Client: The target is a MerR family transcriptional regulator from Bacteroidota.

Target sequence: MRDRVLVSVNEIMIHHQLDDTFINQVENYQLVSFVIKNSQKFIIADEMPRMEKIIRLHYDLDINMEGIEVIKNMLDRMEALQDEVRKLQNRLNIYE

Starting antibody Fv, numbered sequentially along each chain: VH: EVQLVESGGGLVKPGGSLKLSCAASGFTISDYYMSWVRQTPEKRLEWVAMIELGEGETYYPDSVKGRFTISRDNAKNTLYLQMSSLRSEDTAMYYCARGPLSGLFEYWGQGTLVTVSA VL: DIQMTQSPASQSASLGESVTITCLASQTVSHSLAWYQQKPGKSPQLLIYAADFLADGVPSRFSGSGSGTKFSFKISSLQAEDFVSYYCQQRSSRPLTFGGGTKLEIK

Folding the sequences together gives this model.
Amino acid sequence: MRDRVLVSVNEIMIHHQLDDTFINQVENYQLVSFVIKNSQKFIIADEMPRMEKIIRLHYDLDINMEGIEVIKNMLDRMEALQDEVRKLQNRLNIYE
Amino acid sequence: EVQLVESGGGLVKPGGSLKLSCAASGFTISDYYMSWVRQTPEKRLEWVAMIELGEGETYYPDSVKGRFTISRDNAKNTLYLQMSSLRSEDTAMYYCARGPLSGLFEYWGQGTLVTVSA
Amino acid sequence: DIQMTQSPASQSASLGESVTITCLASQTVSHSLAWYQQKPGKSPQLLIYAADFLADGVPSRFSGSGSGTKFSFKISSLQAEDFVSYYCQQRSSRPLTFGGGTKLEIK
């Protein structure tokens, strides 16, 4: 078994007062990675910051799931660009 | 025991239509994400349709959108794929798939072969 | 659309060896990558999802790793039944896409 830290979806639902409809939509649009263990849903702990952002976008800013999917794609591209900048900065530091 | 049995494949001419069926047993199809995935003669796997839980929203890749329609009959516990305006590149083994998560294919049927040729 | 580039297309190996198969995604898929096995004449079977989570009943000699755009699938101590085809699949966004496959052949 992998040593990844898992966060129970039921615990997240209780803590953030979420319903099954929201969780099903997050899962249907594949906004975070779910894992199933003993017929229960979990989120990998490193995906919790993304889950927190999705909760805020939906409940605080009233953005529908189609809009959140667009934002997810933009965030994914930002992460890719940030990784590329980090790689380039590391290569420049070699020339010091 | 979870089983998925596809049927309705066959030989069809370009521009023709065909309706595939997937009879499900051991579970209720409306409780799961149901999909059609095809495998070409070159052994490439391609997702072609999905129907979600609840009200049953449907999703398709651009290659089949407007030509293929996924549907289910909950009373018969059966999934369908209505194919129209068929092309030679639609020739493939068509699999019915069930997943506990959207886009994850845990159970697959045996497949039904569709051949589109003049 | 996210393209999945799987390599190698084929691999020869002997019983008891280890092999590694790679998938590259054209944009990040985070951890949303699955691996399937397909025996000749059969439908695919799920082995791994969420990059490194073994599906129920899958032997521990199978493992996955990676996140973002680069993923690896490893079989340790190859058994006779392992010399079949393998596919990666991303489920981060629609359309769902698969790698081109890897056929594993016995030397």

Consultant: Every structure and outcome here reflects a computed picture of the interface, not a measurement.

Client: What does light-chain R94N do?

Consultant: It is predicted to bind more weakly. This CDR-L3 arginine hydrogen-bonds to both the side chain and backbone of target N28. The shorter asparagine only grazes target Q30, and light-chain S92 loses a hydrogen bond to target K72.

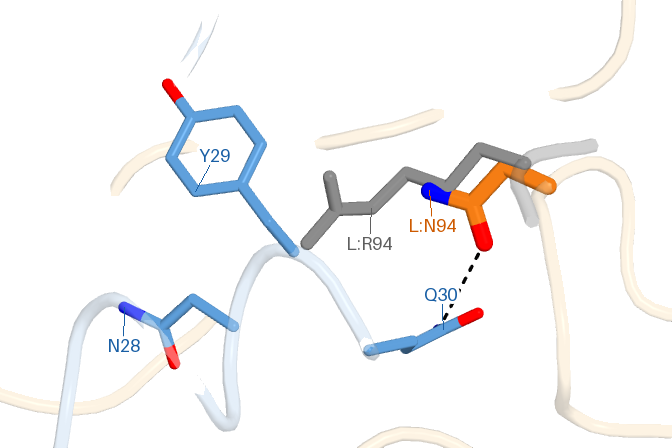
Light-chain R94N near target N28, Y29 and Q30, with the old side chain gray, the new one orange and target residues blue. The close-ups each come from a single predicted structure, whose polar contacts are dashed; only those that persist from model to model count as bonds in the text.

Client: And heavy-chain L101H, in CDR-H3?

Consultant: That variant comes out far behind in the prediction. Leucine nestles against target E27, F34 and I36. With histidine the antibody has no reliable placement; a polar ring probably suits this largely hydrophobic patch poorly.

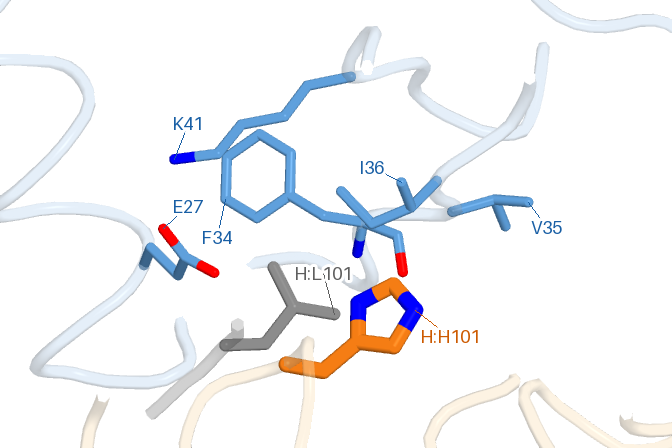
Heavy-chain L101H beside target E27, F34 and I36.

Client: What about heavy-chain L101N?

Consultant: It is predicted to diminish binding sharply. Asparagine is close to leucine in size, yet no dependable pose emerges. That suggests the contact with target F34 and I36 needs a nonpolar side chain.

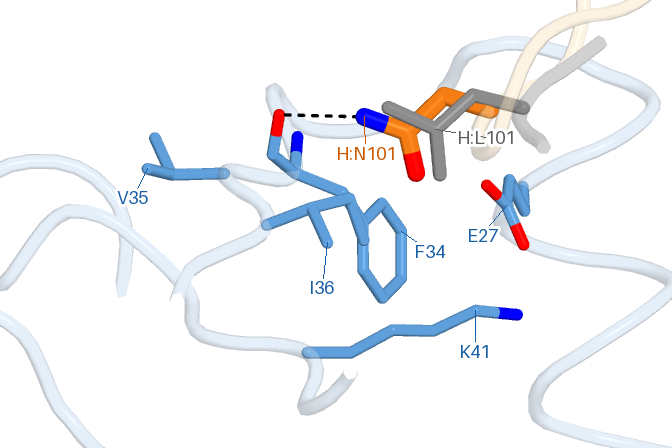
Heavy-chain L101N beside target E27, F34 and I36.

Client: How does light-chain Y49W fare?

Consultant: The swap is predicted to be very damaging. This framework tyrosine rests on target V35 and hydrogen-bonds to the backbone of target I36. Tryptophan is bulkier and lacks the hydroxyl, and either could matter, but the modelled complex is too uncertain to tell.

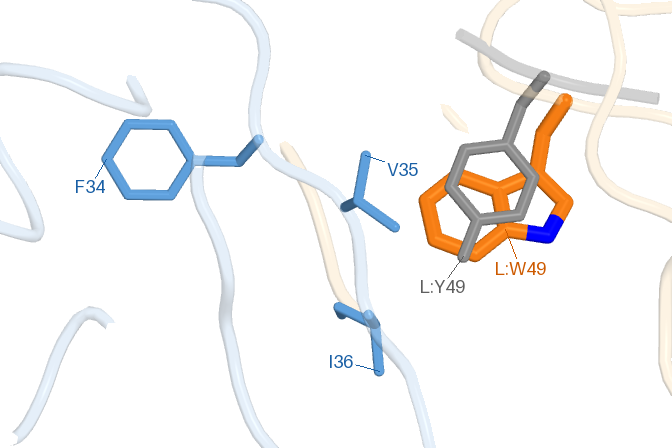
Light-chain Y49W near target F34, V35 and I36.

Client: What happens with light-chain R94V?

Consultant: Binding is predicted to weaken. Valine makes no lasting contact in place of arginine's bonds to target N28, and the antibody shifts. Heavy-chain Y33 and light-chain S32 gain hydrogen bonds to target N28 and Q30 respectively, while heavy-chain Y59 loses its bond to target N28 and light-chain S92 its backbone bond to target K72.

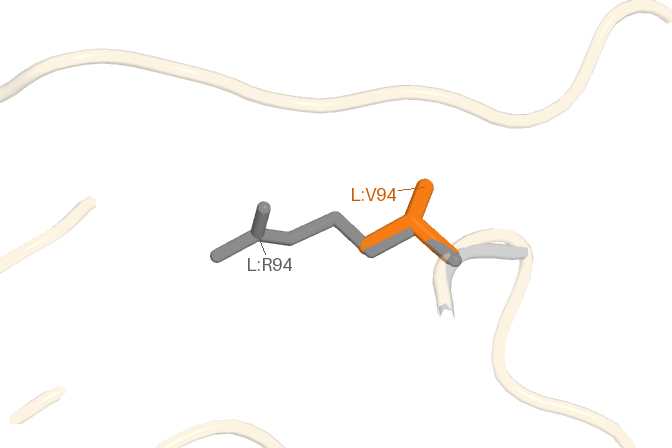
Light-chain R94V, with the old binder laid onto the new pose and no target residue close enough to draw.

Client: And heavy-chain L101F?

Consultant: It is predicted to be tolerated, with no real gain, so the parent stays. Phenylalanine keeps leucine's contacts with target E27, F34 and I36 and also reaches V35 and K41. Elsewhere the changes are mixed: light-chain R94 gains a salt bridge to target E69, but heavy-chain E52 and Y59 lose hydrogen bonds to target N28. Given the histidine and asparagine results, hydrophobic character seems to matter more here than exact shape.

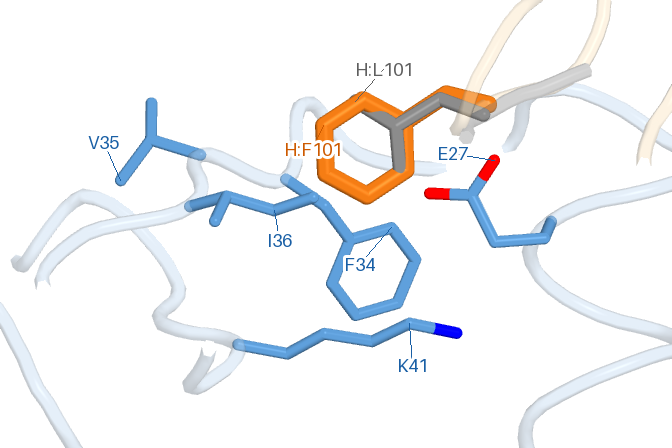
Heavy-chain L101F among target E27, F34, V35, I36 and K41.

Client: What does light-chain R94G give?

Consultant: It comes out behind in the prediction, with an uncertain pose. Glycine has no side chain to offer target N28. Since asparagine and valine also fall short, arginine's combination of reach and hydrogen-bond donors is probably what counts.

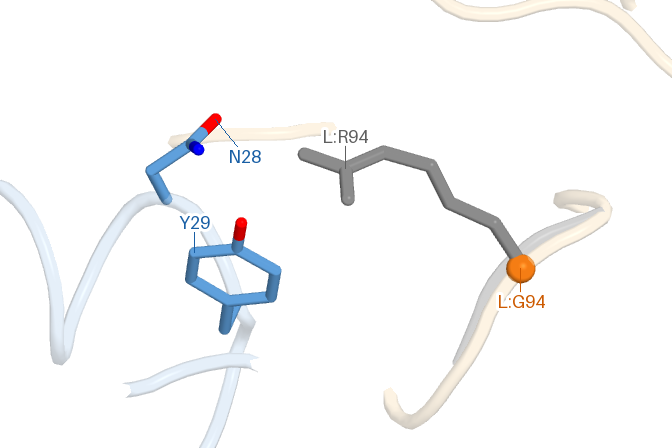
Light-chain R94G laid onto the parent's pose, near target N28 and Y29.

Client: How about light-chain Y49P?

Consultant: This variant is predicted to bind more weakly. Proline gives up tyrosine's hold on target V35 and I36, and light-chain R91 loses its salt bridge to target E27. New packing of light-chain H31 against target R4 and E47 apparently cannot compensate.

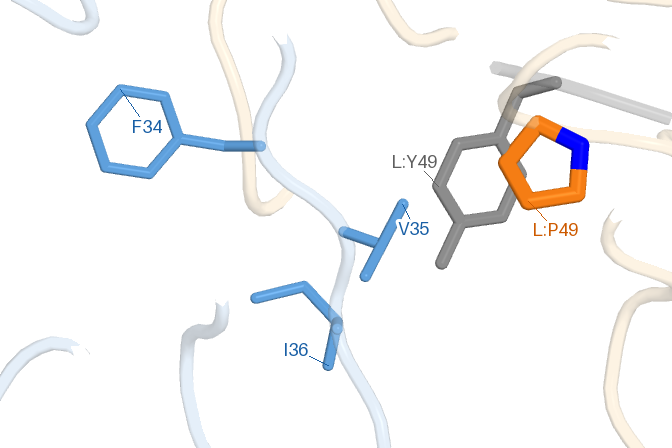
Light-chain Y49P near target F34, V35 and I36.

Client: What about light-chain H31Y, in CDR-L1?

Consultant: It is predicted to boost binding, and becomes the parent. Histidine touches target I44 and hydrogen-bonds to E47. Tyrosine lies across target R4, I44, D46 and E47 and hydrogen-bonds to D46. The broader contact plausibly explains the gain, even though heavy-chain E57 now sits near the similarly charged target E66.

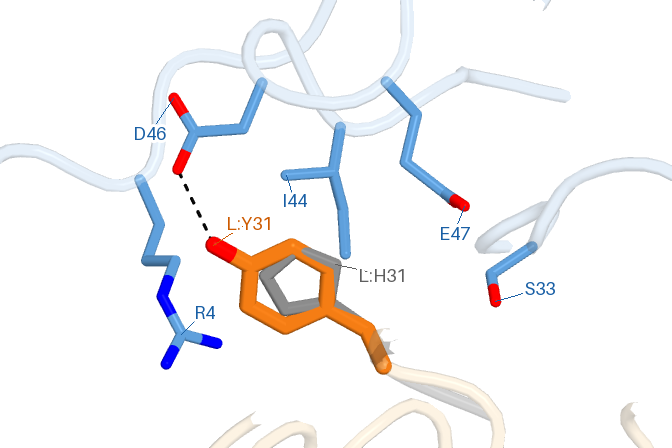
Light-chain H31Y among target R4, I44, D46 and E47.

Client: On that parent, what does heavy-chain P100W do?

Consultant: Much weaker binding is predicted. This CDR-H3 proline sits against target I36, and the tryptophan variant finds no convincing pose. The large ring may not fit, or the loop may need proline's rigidity.

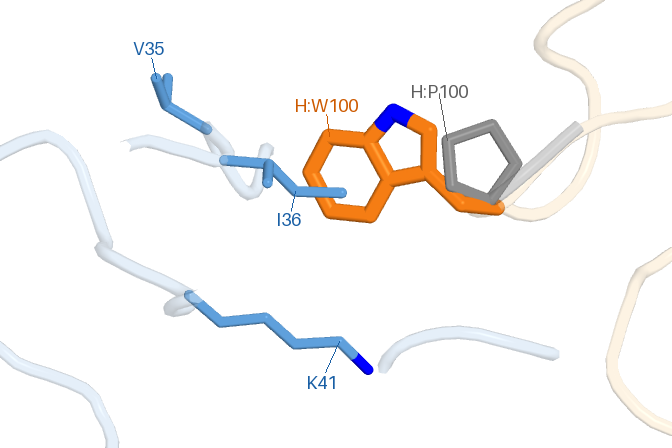
Heavy-chain P100W laid onto the parent's pose, near target V35, I36 and K41.

Client: And light-chain D52T, in CDR-L2?

Consultant: That swap is predicted to be damaging. Aspartate forms a salt bridge with target R4, whereas neutral threonine makes no persistent contact. Losing the charge pair is the likely cost.

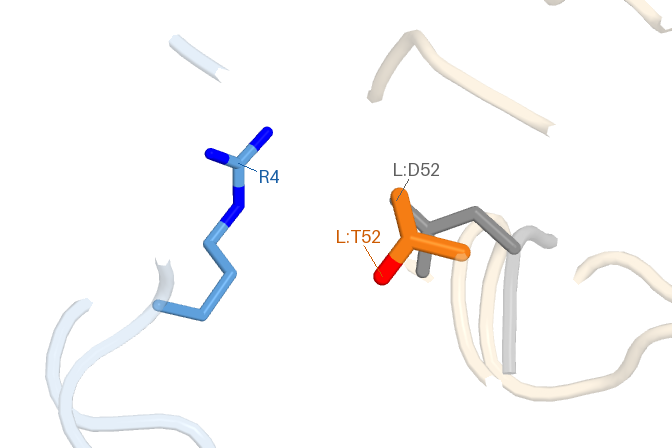
Light-chain D52T beside target R4.

Client: How does light-chain S30R fare?

Consultant: It comes out ahead in the prediction and joins light-chain H31Y in the parent. This CDR-L1 serine hydrogen-bonds only to target E47. Arginine forms salt bridges with target E47 and D76, hydrogen-bonds to the backbone of target Q30 and L31, and leans on target R50. Those gains seem to outweigh the nearby positive charges of target R50 and K72, and a lost hydrogen bond between light-chain S92 and target K72.

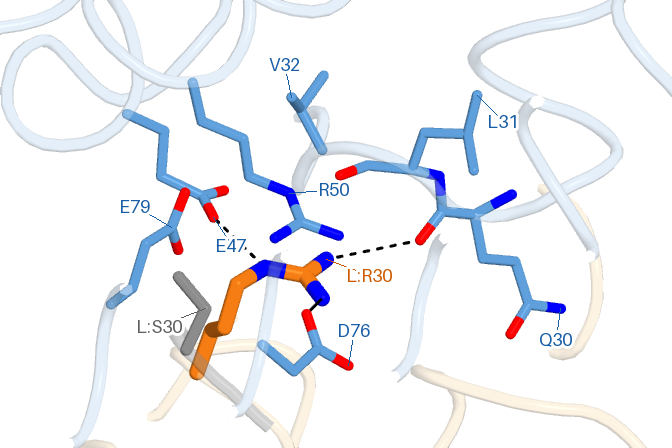
Light-chain S30R among target Q30, L31, E47, R50 and D76.

Client: What happens with light-chain R91Y, in CDR-L3?

Consultant: Predicted binding is about level, so the parent keeps arginine. The salt bridge to target E27 gives way to a backbone hydrogen bond with target Q30. Heavy-chain S102 gains contacts with both those residues, while heavy-chain Y33 loses its hydrogen bond to target E27. The exchanges may simply cancel.

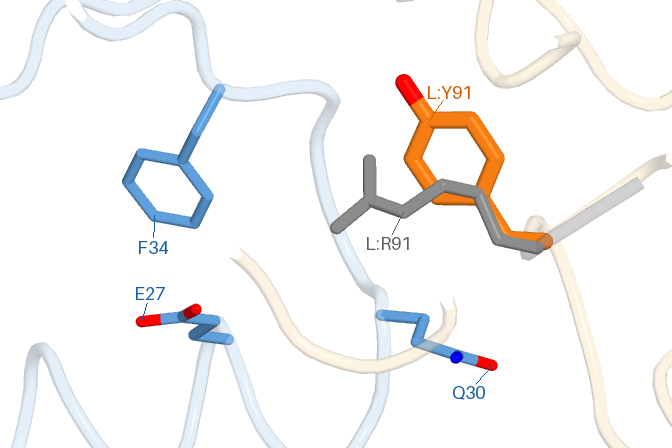
Light-chain R91Y near target E27, Q30 and F34.

Client: And heavy-chain L53Q, in CDR-H2?

Consultant: It is predicted to be neutral and is not carried forward. Neither side chain engages the target consistently, which probably explains the indifference, although heavy-chain Y33 stops packing against target E27.

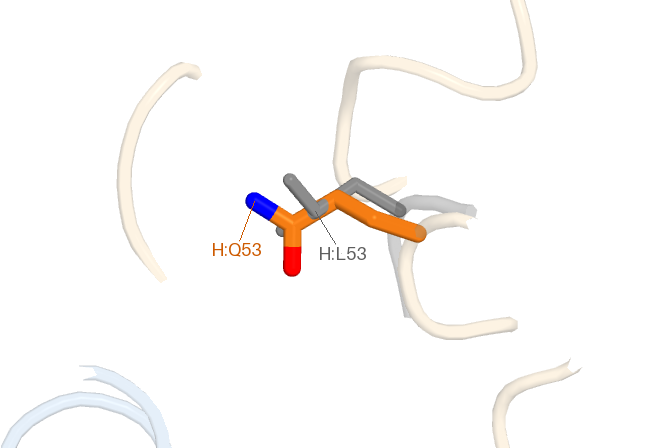
Heavy-chain L53Q, with no target residue close enough to draw.

Client: What does light-chain Y31N do?

Consultant: It comes out roughly even in the prediction, and tyrosine stays. Asparagine trades the broad packing and the bond to target D46 for a hydrogen bond to target S33. Meanwhile light-chain R30 releases the backbone of target Q30 and L31, presses against target D76 and gains a salt bridge to target E79. That adjustment may compensate, so the aromatic ring appears dispensable with arginine next door.

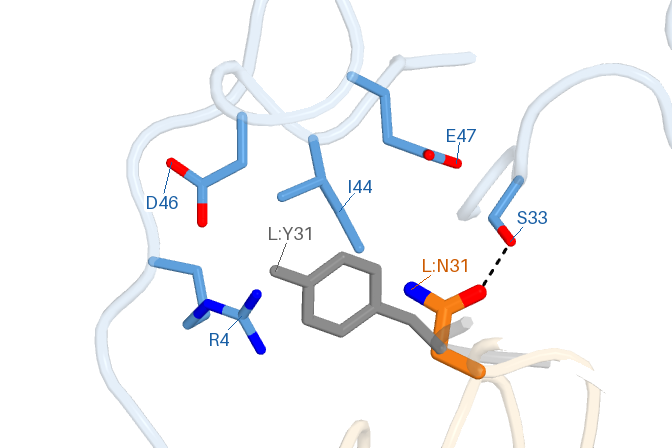
Light-chain Y31N among target R4, S33, I44, D46 and E47.

Client: Which design is best overall?

Consultant: The one carrying light-chain H31Y and S30R. It is predicted to bind much more tightly than the start, with moderate confidence in the modelled interface.

Its sequence: VH: EVQLVESGGGLVKPGGSLKLSCAASGFTISDYYMSWVRQTPEKRLEWVAMIELGEGETYYPDSVKGRFTISRDNAKNTLYLQMSSLRSEDTAMYYCARGPLSGLFEYWGQGTLVTVSA VL: DIQMTQSPASQSASLGESVTITCLASQTVRYSLAWYQQKPGKSPQLLIYAADFLADGVPSRFSGSGSGTKFSFKISSLQAEDFVSYYCQQRSSRPLTFGGGTKLEIK

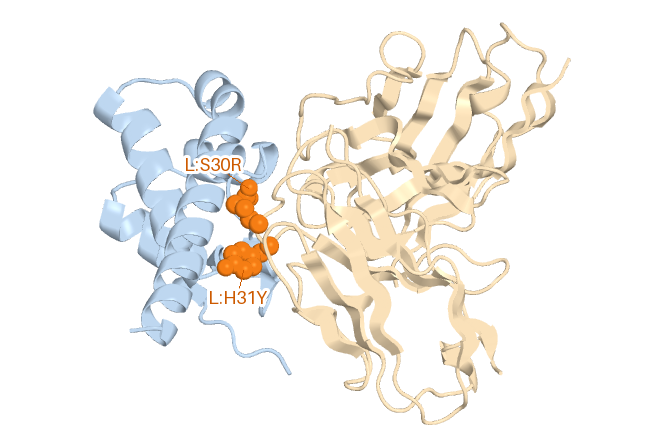
The final complex, with the target pale blue, the binder pale orange and light-chain R30 and Y31 as orange spheres.

Client: So what does this target want from a binder?

Consultant: The predictions favor a hydrophobic side chain, leucine or phenylalanine, at heavy-chain 101 against target F34 and I36, with heavy-chain P100 and light-chain Y49 holding the same strand. They favor long, positive arginines at light-chain 30, for target E47 and D76, and at light-chain 94, for target N28, plus negative light-chain D52 opposite target R4. At light-chain 31, tyrosine is preferred to histidine, and asparagine does about as well once light-chain R30 is present. Light-chain 91 accepts tyrosine, and heavy-chain 53 accepts glutamine.

They argue against polar residues at heavy-chain 101, tryptophan at heavy-chain 100, tryptophan or proline at light-chain 49, short side chains at light-chain 94, and removing the charge at light-chain 52.